Client: My target is a bacterial Dabb family protein. The site mixes acidic and basic side chains along a helix with hydrophobic ones on neighbouring strands. How can an antibody Fv satisfy both?

Target: MIHHIVLFRLKERSPFLIEKMVDRLKTLEGKIELIRSFEVGFDQVKGDRSYDIALTAKFNTFGDLRAYQDHPAHVEVAERISKGCDSVVVVDYEIKSEQEILDCR

Starting Fv: VH: QVQLVQSGAEVKKPGSSVKVSCKASGYTFTAANFNWVRQAPGQGLEWMGRVFPSDGDTDYAEKFKKRVTITADKSTSTAYMELSSLRSEDTAVYYCARLVNWEGTRSYWGQGTLVTVSS VL: EIVLTQSPDFQSVTPKEKVTITCSANSAVTEIYWYQQKPDQSPKLWVHGNSFLASGVPSRFSGSGSGTDFTLTINSLEAEDAATYYCHHGLGSPLTFGGGTKVEIK

The predicted pose of the binder on its target:
Amino acid sequence: MIHHIVLFRLKERSPFLIEKMVDRLKTLEGKIELIRSFEVGFDQVKGDRSYDIALTAKFNTFGDLRAYQDHPAHVEVAERISKGCDSVVVVDYEIKSEQEILDCR
Amino acid sequence: QVQLVQSGAEVKKPGSSVKVSCKASGYTFTAANFNWVRQAPGQGLEWMGRVFPSDGDTDYAEKFKKRVTITADKSTSTAYMELSSLRSEDTAVYYCARLVNWEGTRSYWGQGTLVTVSS
Amino acid sequence: EIVLTQSPDFQSVTPKEKVTITCSANSAVTEIYWYQQKPDQSPKLWVHGNSFLASGVPSRFSGSGSGTDFTLTINSLEAEDAATYYCHHGLGSPLTFGGGTKVEIK
Repeated sequence: MIHHIVLFRLKERSPFLIEKMVDRLKTLEGKIELIRSFEVGFDQVKGDRSYDIALTAKFNTFGDLRAYQDHPAHVEVAERISKGCDSVVVVDYEIKSEQEILDCR
Repeated sequence: QVQLVQSGAEVKKPGSSVKVSCKASGYTFTAANFNWVRQAPGQGLEWMGRVFPSDGDTDYAEKFKKRVTITADKSTSTAYMELSSLRSEDTAVYYCARLVNWEGTRSYWGQGTLVTVSS
Repeated sequence: EIVLTQSPDFQSVTPKEKVTITCSANSAVTEIYWYQQKPDQSPKLWVHGNSFLASGVPSRFSGSGSGTDFTLTINSLEAEDAATYYCHHGLGSPLTFGGGTKVEIK
């Protein structure tokens, strides 16, 4: 299981623009069958180190993550989001599935 | 498989306009965006602008903003770039492209369209 | 607007020797991309996400850097690597390319 975490920082950090981008990102869940779990939220602390939006998603394999990233729906949304951002950062890592965790007990 | 096929080469006079087409296949047209990039002979790549086919929104480089119009036609899966008030320095190969961004791993480019502006 | 300055503009390099191409941004950028273009061809994505090789790119290529300074390296130049290389910034607006670095076999 692959955990995909993305943080977005907007050029213009207005609540309206943040909400609009969150809504655009949420459209991906219904369009791409490879997604095992999906959550999008906006930052509510607003510290000096805060980004504005977080996306978390899970995939069965790194191959599925790659197919998700190259999916036409993702490509359209990603380019539109990137127009409004001045920074986007990512971390990707493997996690044990729920069944694998239970088996270790 | 994504394929971008552009209209053929054109010879234009100064002061006229040119409209280059880019037909997409192997991809739903509205699911990806079109960028236009030109390259003058012996020169580098220059981004001109883009269109978001889903709603027709556009984004232009300042240098071209007053002379370029980029459009998309969903019914024909075709994007267009029109450049007006042509000058000799607009002689270039014009590419349509799907460029990469923060998560992208693939790009797709048309074959290029040579536009020659001469008197 | 992000301005990308590539150096050098041109290199003529003996086969099997190392090629180093730099790309400097006028302000910090998260990611840059590298394109390879051969004469009379469309550009091809070569490196994405600063350091990840595009599909089919030989392992003798590597990308590195962060902030304002990025490098494309060819550890042992092959004849088929003769091309022009462009760095590209794909975040925000406008999108920009570096001026290019032409690499030739000496």

Consultant: It has to pair the charges while covering the nonpolar surface. All structures and binding effects here are model predictions, not experimental findings. Numbering is sequential along each chain. Residues marked VH or VL are the antibody's, and the rest are the target's.

Client: What does VH Asn101Pro do?

Consultant: Predicted binding is about the same, so the starting design remains the running best. This CDR-H3 residue trades contact with Ala78 for Glu79. Backbone hydrogen bonds to Lys83 and Cys85 appear elsewhere, while VH Glu103 stops resting against His74, so gains and losses may cancel.

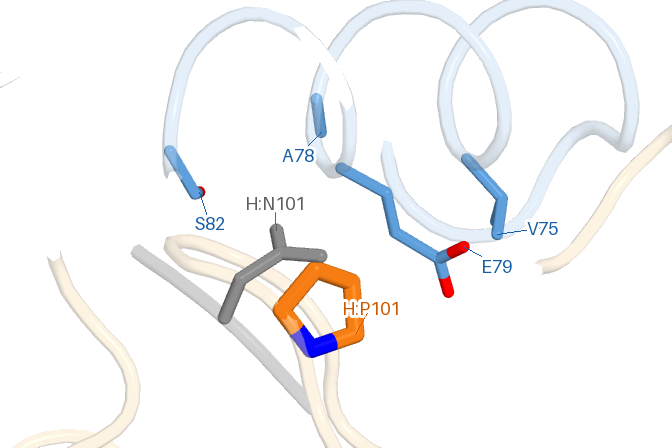
VH Asn101Pro near Val75, Ala78, Glu79 and Ser82, with the old side chain gray, the new one orange and target residues blue. Each close-up shows one of several predicted models, with close polar atoms joined by dashes; some don't hold up in repeat predictions, and the text doesn't count them.

Client: And VH Arg50Lys/VL Gly92Ala/VL Ser93Gly?

Consultant: Predicted affinity falls sharply, and no reliable complex emerges. In CDR-H2, VH Arg50 normally forms a salt bridge with Glu79. In CDR-L3, VL Gly92 and VL Ser93 make backbone hydrogen bonds with Ser82 and Lys11. Any of the substitutions could be responsible.

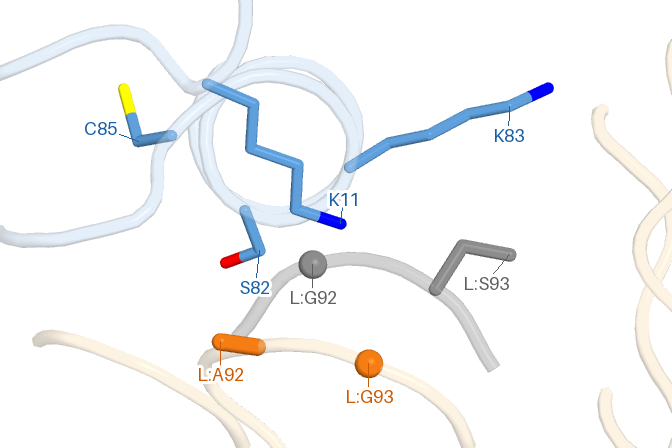
VL Gly92Ala and VL Ser93Gly near Lys11, Ser82, Lys83 and Cys85.

Client: How about VH Tyr27Arg/VH Asp57Leu/VL Leu91His?

Consultant: This candidate is expected to hurt badly, and its placement is uncertain. It removes a CDR-H1 ring lying against Pro72, a CDR-H2 salt bridge to Lys83, and a CDR-L3 leucine nestled against Ser82 and the stretch from Cys85 to Val88. I cannot separate those losses.

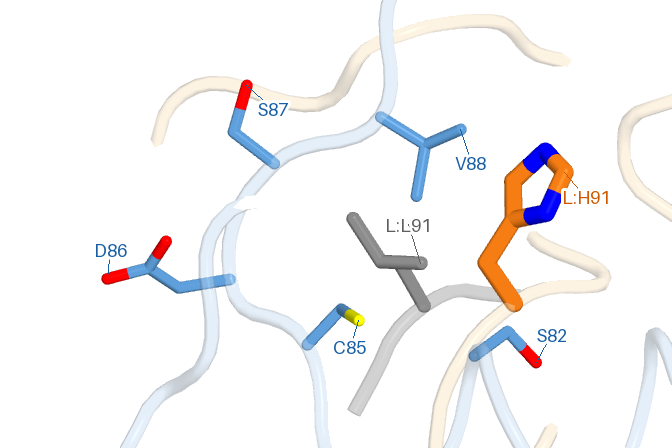
VL Leu91His beside Ser82, Cys85, Asp86, Ser87 and Val88.

Client: What about VH Phe52Leu?

Consultant: Predicted affinity rises, making this the running best. The CDR-H2 phenylalanine spans Glu79, Arg80 and Lys83, whereas leucine touches only Arg80. Hydrogen bonds form from the VH Thr58 backbone to Lys83 and from VH Glu103 to Gln69. Perhaps the smaller hydrophobic group lets the loops settle better against the helix.

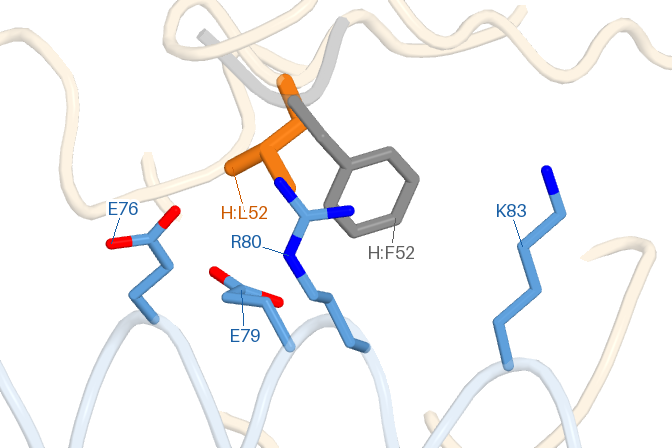
VH Phe52Leu with Glu76, Glu79, Arg80 and Lys83.

Client: With that leucine in place, what does VH Asp57Asn do?

Consultant: Predicted binding is much weaker. The salt bridge to Lys83 becomes a neutral hydrogen bond. VH Glu103 also switches its hydrogen bond from Gln69 to His4, and new contacts with Val75 and Ala78 do not compensate. Since the two side chains are similar in shape, the negative charge probably matters.

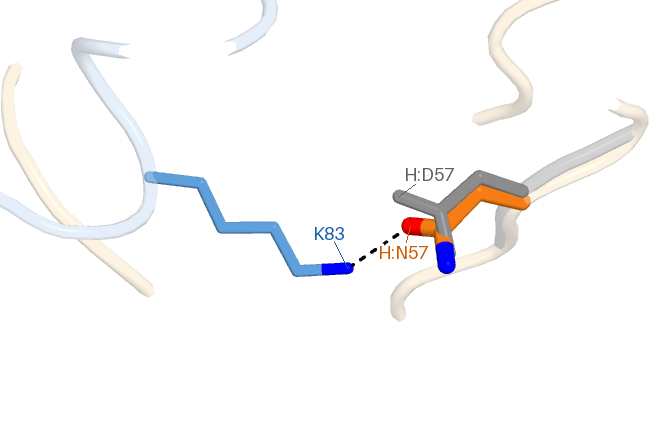
VH Asp57Asn opposite Lys83.

Client: And VH Thr28Ser/VH Leu52Ile/VL Leu91Phe?

Consultant: Together they are predicted to impair binding severely, leaving no dependable binding mode. They trim a CDR-H1 contact with Pro72, move the branch point of the side chain facing Arg80, and put a ring where leucine fits beside Val88. Poor shape matching is plausible, but I cannot say where.

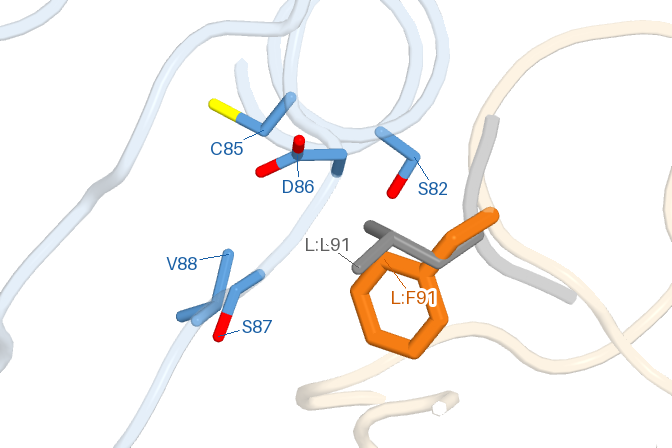
VL Leu91Phe beside Ser82, Cys85, Asp86, Ser87 and Val88.

Client: What happens with VH Ala32Pro/VH Ser54Lys/VH Thr105Arg?

Consultant: Predicted binding is stronger, and all three carry forward. In CDR-H1, proline rests on Val75, which alanine only grazes. In CDR-H2, lysine replaces serine's hydrogen bonds to Glu76 and Arg80 with a salt bridge to Glu76, despite the like charge of Lys31 nearby. In CDR-H3, arginine improves on threonine's marginal contacts by lying along Arg66, hydrogen bonding to Gln69 and pairing with Asp70. Better packing and charge pairing may both contribute.

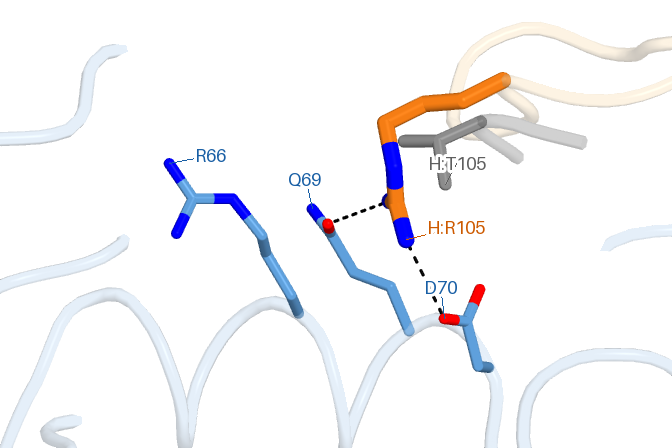
VH Thr105Arg with Arg66, Gln69 and Asp70.

Client: From there, what about VL Gly92Gln?

Consultant: Predicted affinity falls steeply, with no trustworthy pose. Glycine shares a backbone hydrogen bond with Ser82, and such a close approach may leave no room for glutamine.

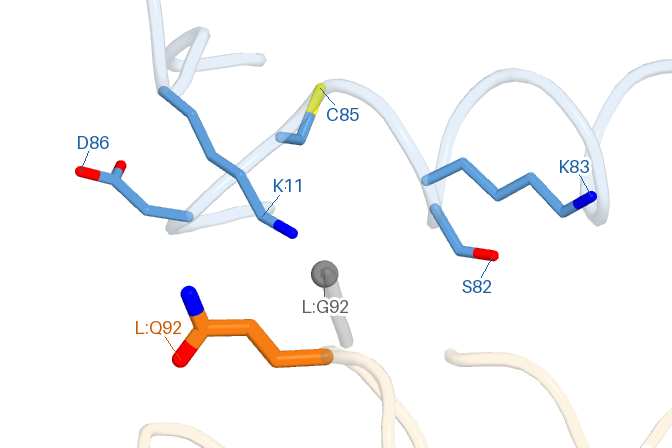
VL Gly92Gln near Lys11, Ser82, Lys83, Cys85 and Asp86.

Client: And VL Gly92Ser?

Consultant: That too is expected to hurt greatly, and the complex is again unresolved. Even a small side chain seems to disrupt the approach to Ser82, or the loop may need a backbone conformation that favors glycine.

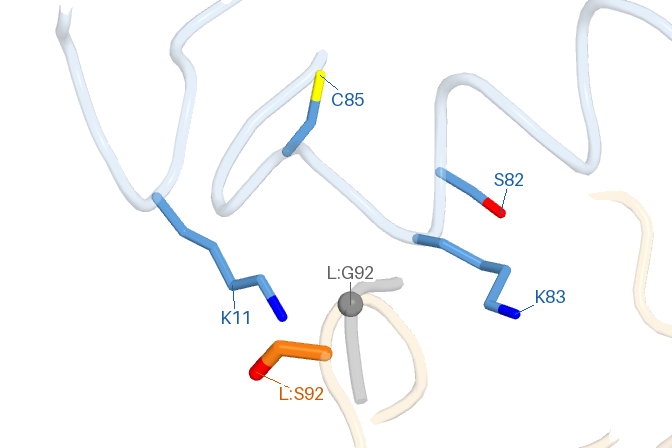
VL Gly92Ser near Lys11, Ser82, Lys83 and Cys85.

Client: What does VL Glu31Asn do?

Consultant: Predicted affinity hardly moves, so the running best stands. This CDR-L1 glutamate has no persistent partner and asparagine merely brushes Val88, suggesting a peripheral position.

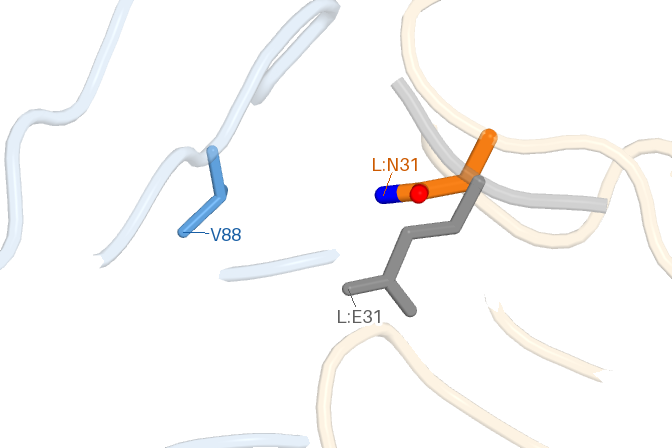
VL Glu31Asn near Val88.

Client: How does VH Leu52Asp fare?

Consultant: It is predicted to impair binding heavily, and no credible pose remains. Although aspartate could in principle pair with Arg80, it gives up leucine's nonpolar contact and brings negative charge near Glu76. Both may be costly.

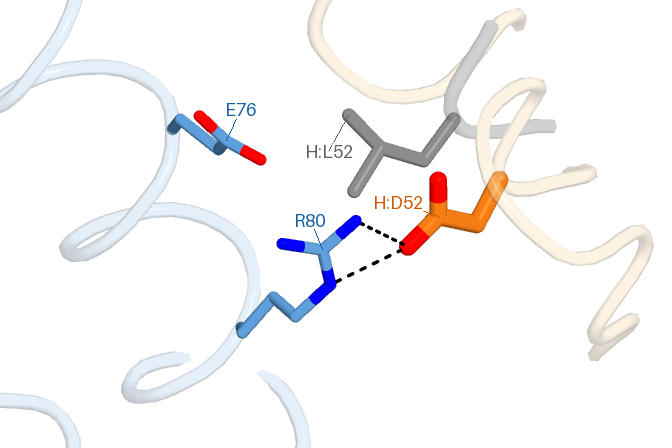
VH Leu52Asp with Glu76 and Arg80.

Client: And VH Lys54Asn?

Consultant: Predicted binding is far weaker. The salt bridge and packing with Glu76 give way to a hydrogen bond. VH Thr28 also loses Pro72, and VH Ala31 loses Pro72 and Val75. The long, charged lysine may help hold CDR-H1 against the helix.

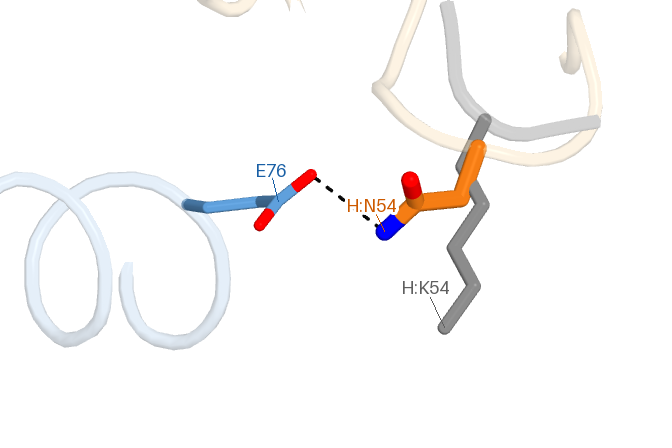
VH Lys54Asn by Glu76, with the earlier binder superimposed on the new pose.

Client: What about VH Asn33Glu?

Consultant: Predicted affinity falls a long way, and the Fv cannot be placed reliably. This CDR-H1 asparagine hydrogen bonds to Glu79 through both backbone and side chain. Glutamate removes the side-chain donor and probably repels that acid.

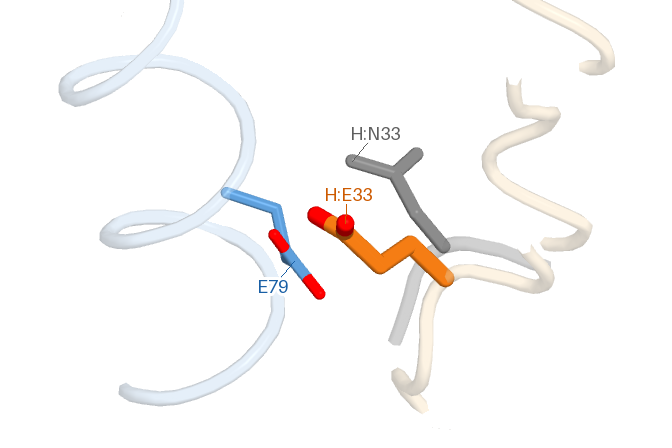
VH Asn33Glu by Glu79, with the variant superimposed on the earlier pose.

Client: And VL Thr30Leu?

Consultant: It is expected to hurt considerably. Contact at this CDR-L1 position shifts from Ser87 to Val88 and Val89, and VH Arg105 loses its salt bridge to Asp70. Leucine against valines looks favorable, so the contacts do not fully explain the drop.

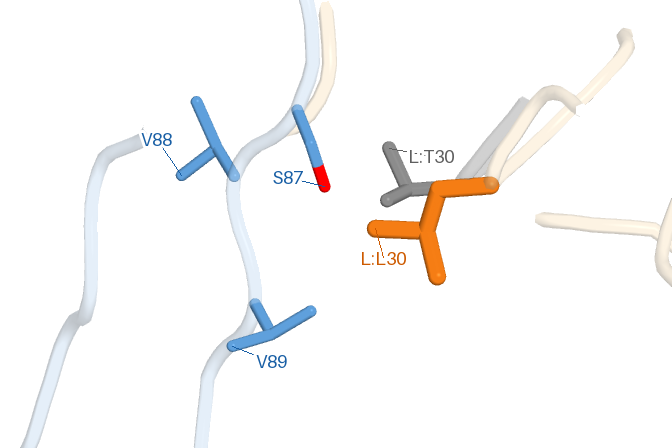
VL Thr30Leu with Ser87, Val88 and Val89.

Client: What does VH Leu52Gly/VL Leu91Glu/VL Gly92Pro do?

Consultant: Predicted binding is much weaker, without a convincing complex. Glycine abandons the contact with Arg80, glutamate brings charge beside Asp86 and Val88, and proline constrains the backbone that meets Ser82. Each is a plausible cause.

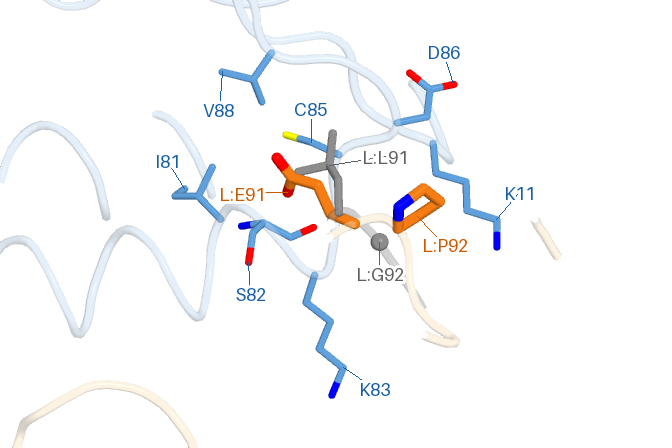
VL Leu91Glu and VL Gly92Pro near Ser82, Cys85, Asp86 and Val88, with the variant superimposed on the earlier pose.

Client: And VH Phe34Ile?

Consultant: It is predicted to improve binding and becomes the running best. Neither side chain at this CDR-H1 position steadily touches the target, so contacts offer no explanation. Altered packing beneath the loop might reposition its neighbours.

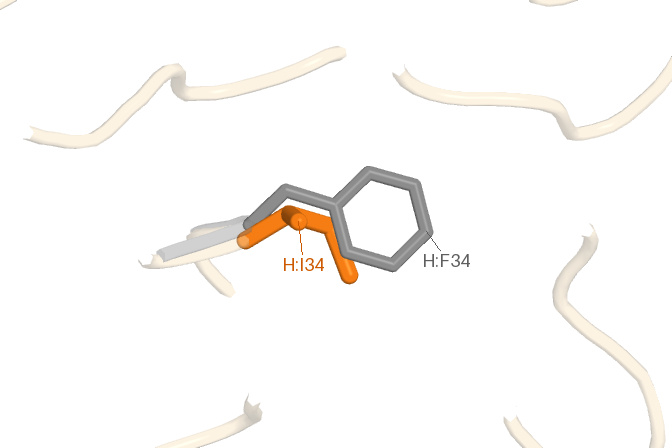
VH Phe34Ile, with no target residue close enough to draw.

Client: Which design is best overall?

Consultant: The one carrying VH Ala32Pro/Phe34Ile/Phe52Leu/Ser54Lys/Thr105Arg, with VL unchanged. Its predicted binding is far stronger than the starting design's, and its interface is modelled with confidence.

Final Fv: VH: QVQLVQSGAEVKKPGSSVKVSCKASGYTFTAPNINWVRQAPGQGLEWMGRVLPKDGDTDYAEKFKKRVTITADKSTSTAYMELSSLRSEDTAVYYCARLVNWEGRRSYWGQGTLVTVSS VL: EIVLTQSPDFQSVTPKEKVTITCSANSAVTEIYWYQQKPDQSPKLWVHGNSFLASGVPSRFSGSGSGTDFTLTINSLEAEDAATYYCHHGLGSPLTFGGGTKVEIK

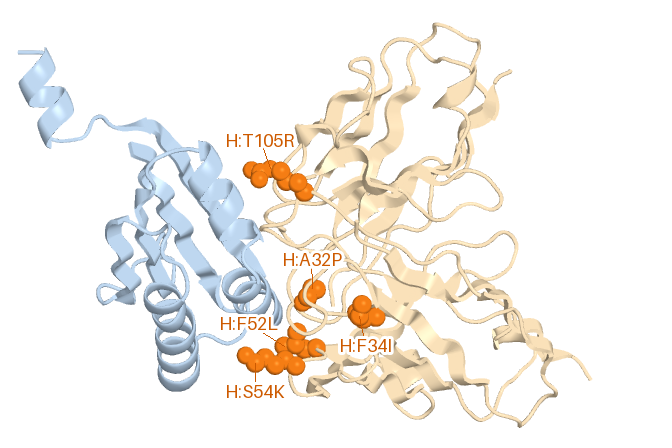
The final complex, with the target pale blue, the binder pale orange and side chains that differ from the start as orange spheres.

Client: So what does this target want from a binder?

Consultant: Along the helix, the predictions favor matched charges: VH Lys54 against Glu76, VH Asp55 against Arg80 and VH Asp57 against Lys83. They also favor a hydrogen-bond donor, VH Asn33, facing Glu79, and a medium-sized hydrophobic residue, VH Leu52, on Arg80.

Nonpolar contact comes from VH Pro32 on Val75, VH Trp102 against Phe8, Ala78 and Val88, and VL Leu91 along Cys85 to Val88, though none is varied alone. VH Arg105 is less certain, since the final model keeps it beside Arg66 without the Asp70 salt bridge.

The predictions also favor isoleucine at VH 34 and glycine at VL 92, where backbone meets backbone. They argue against acids at VH 33 or 52, asparagine in place of the charges at VH 54 or 57, and leucine at VL 30.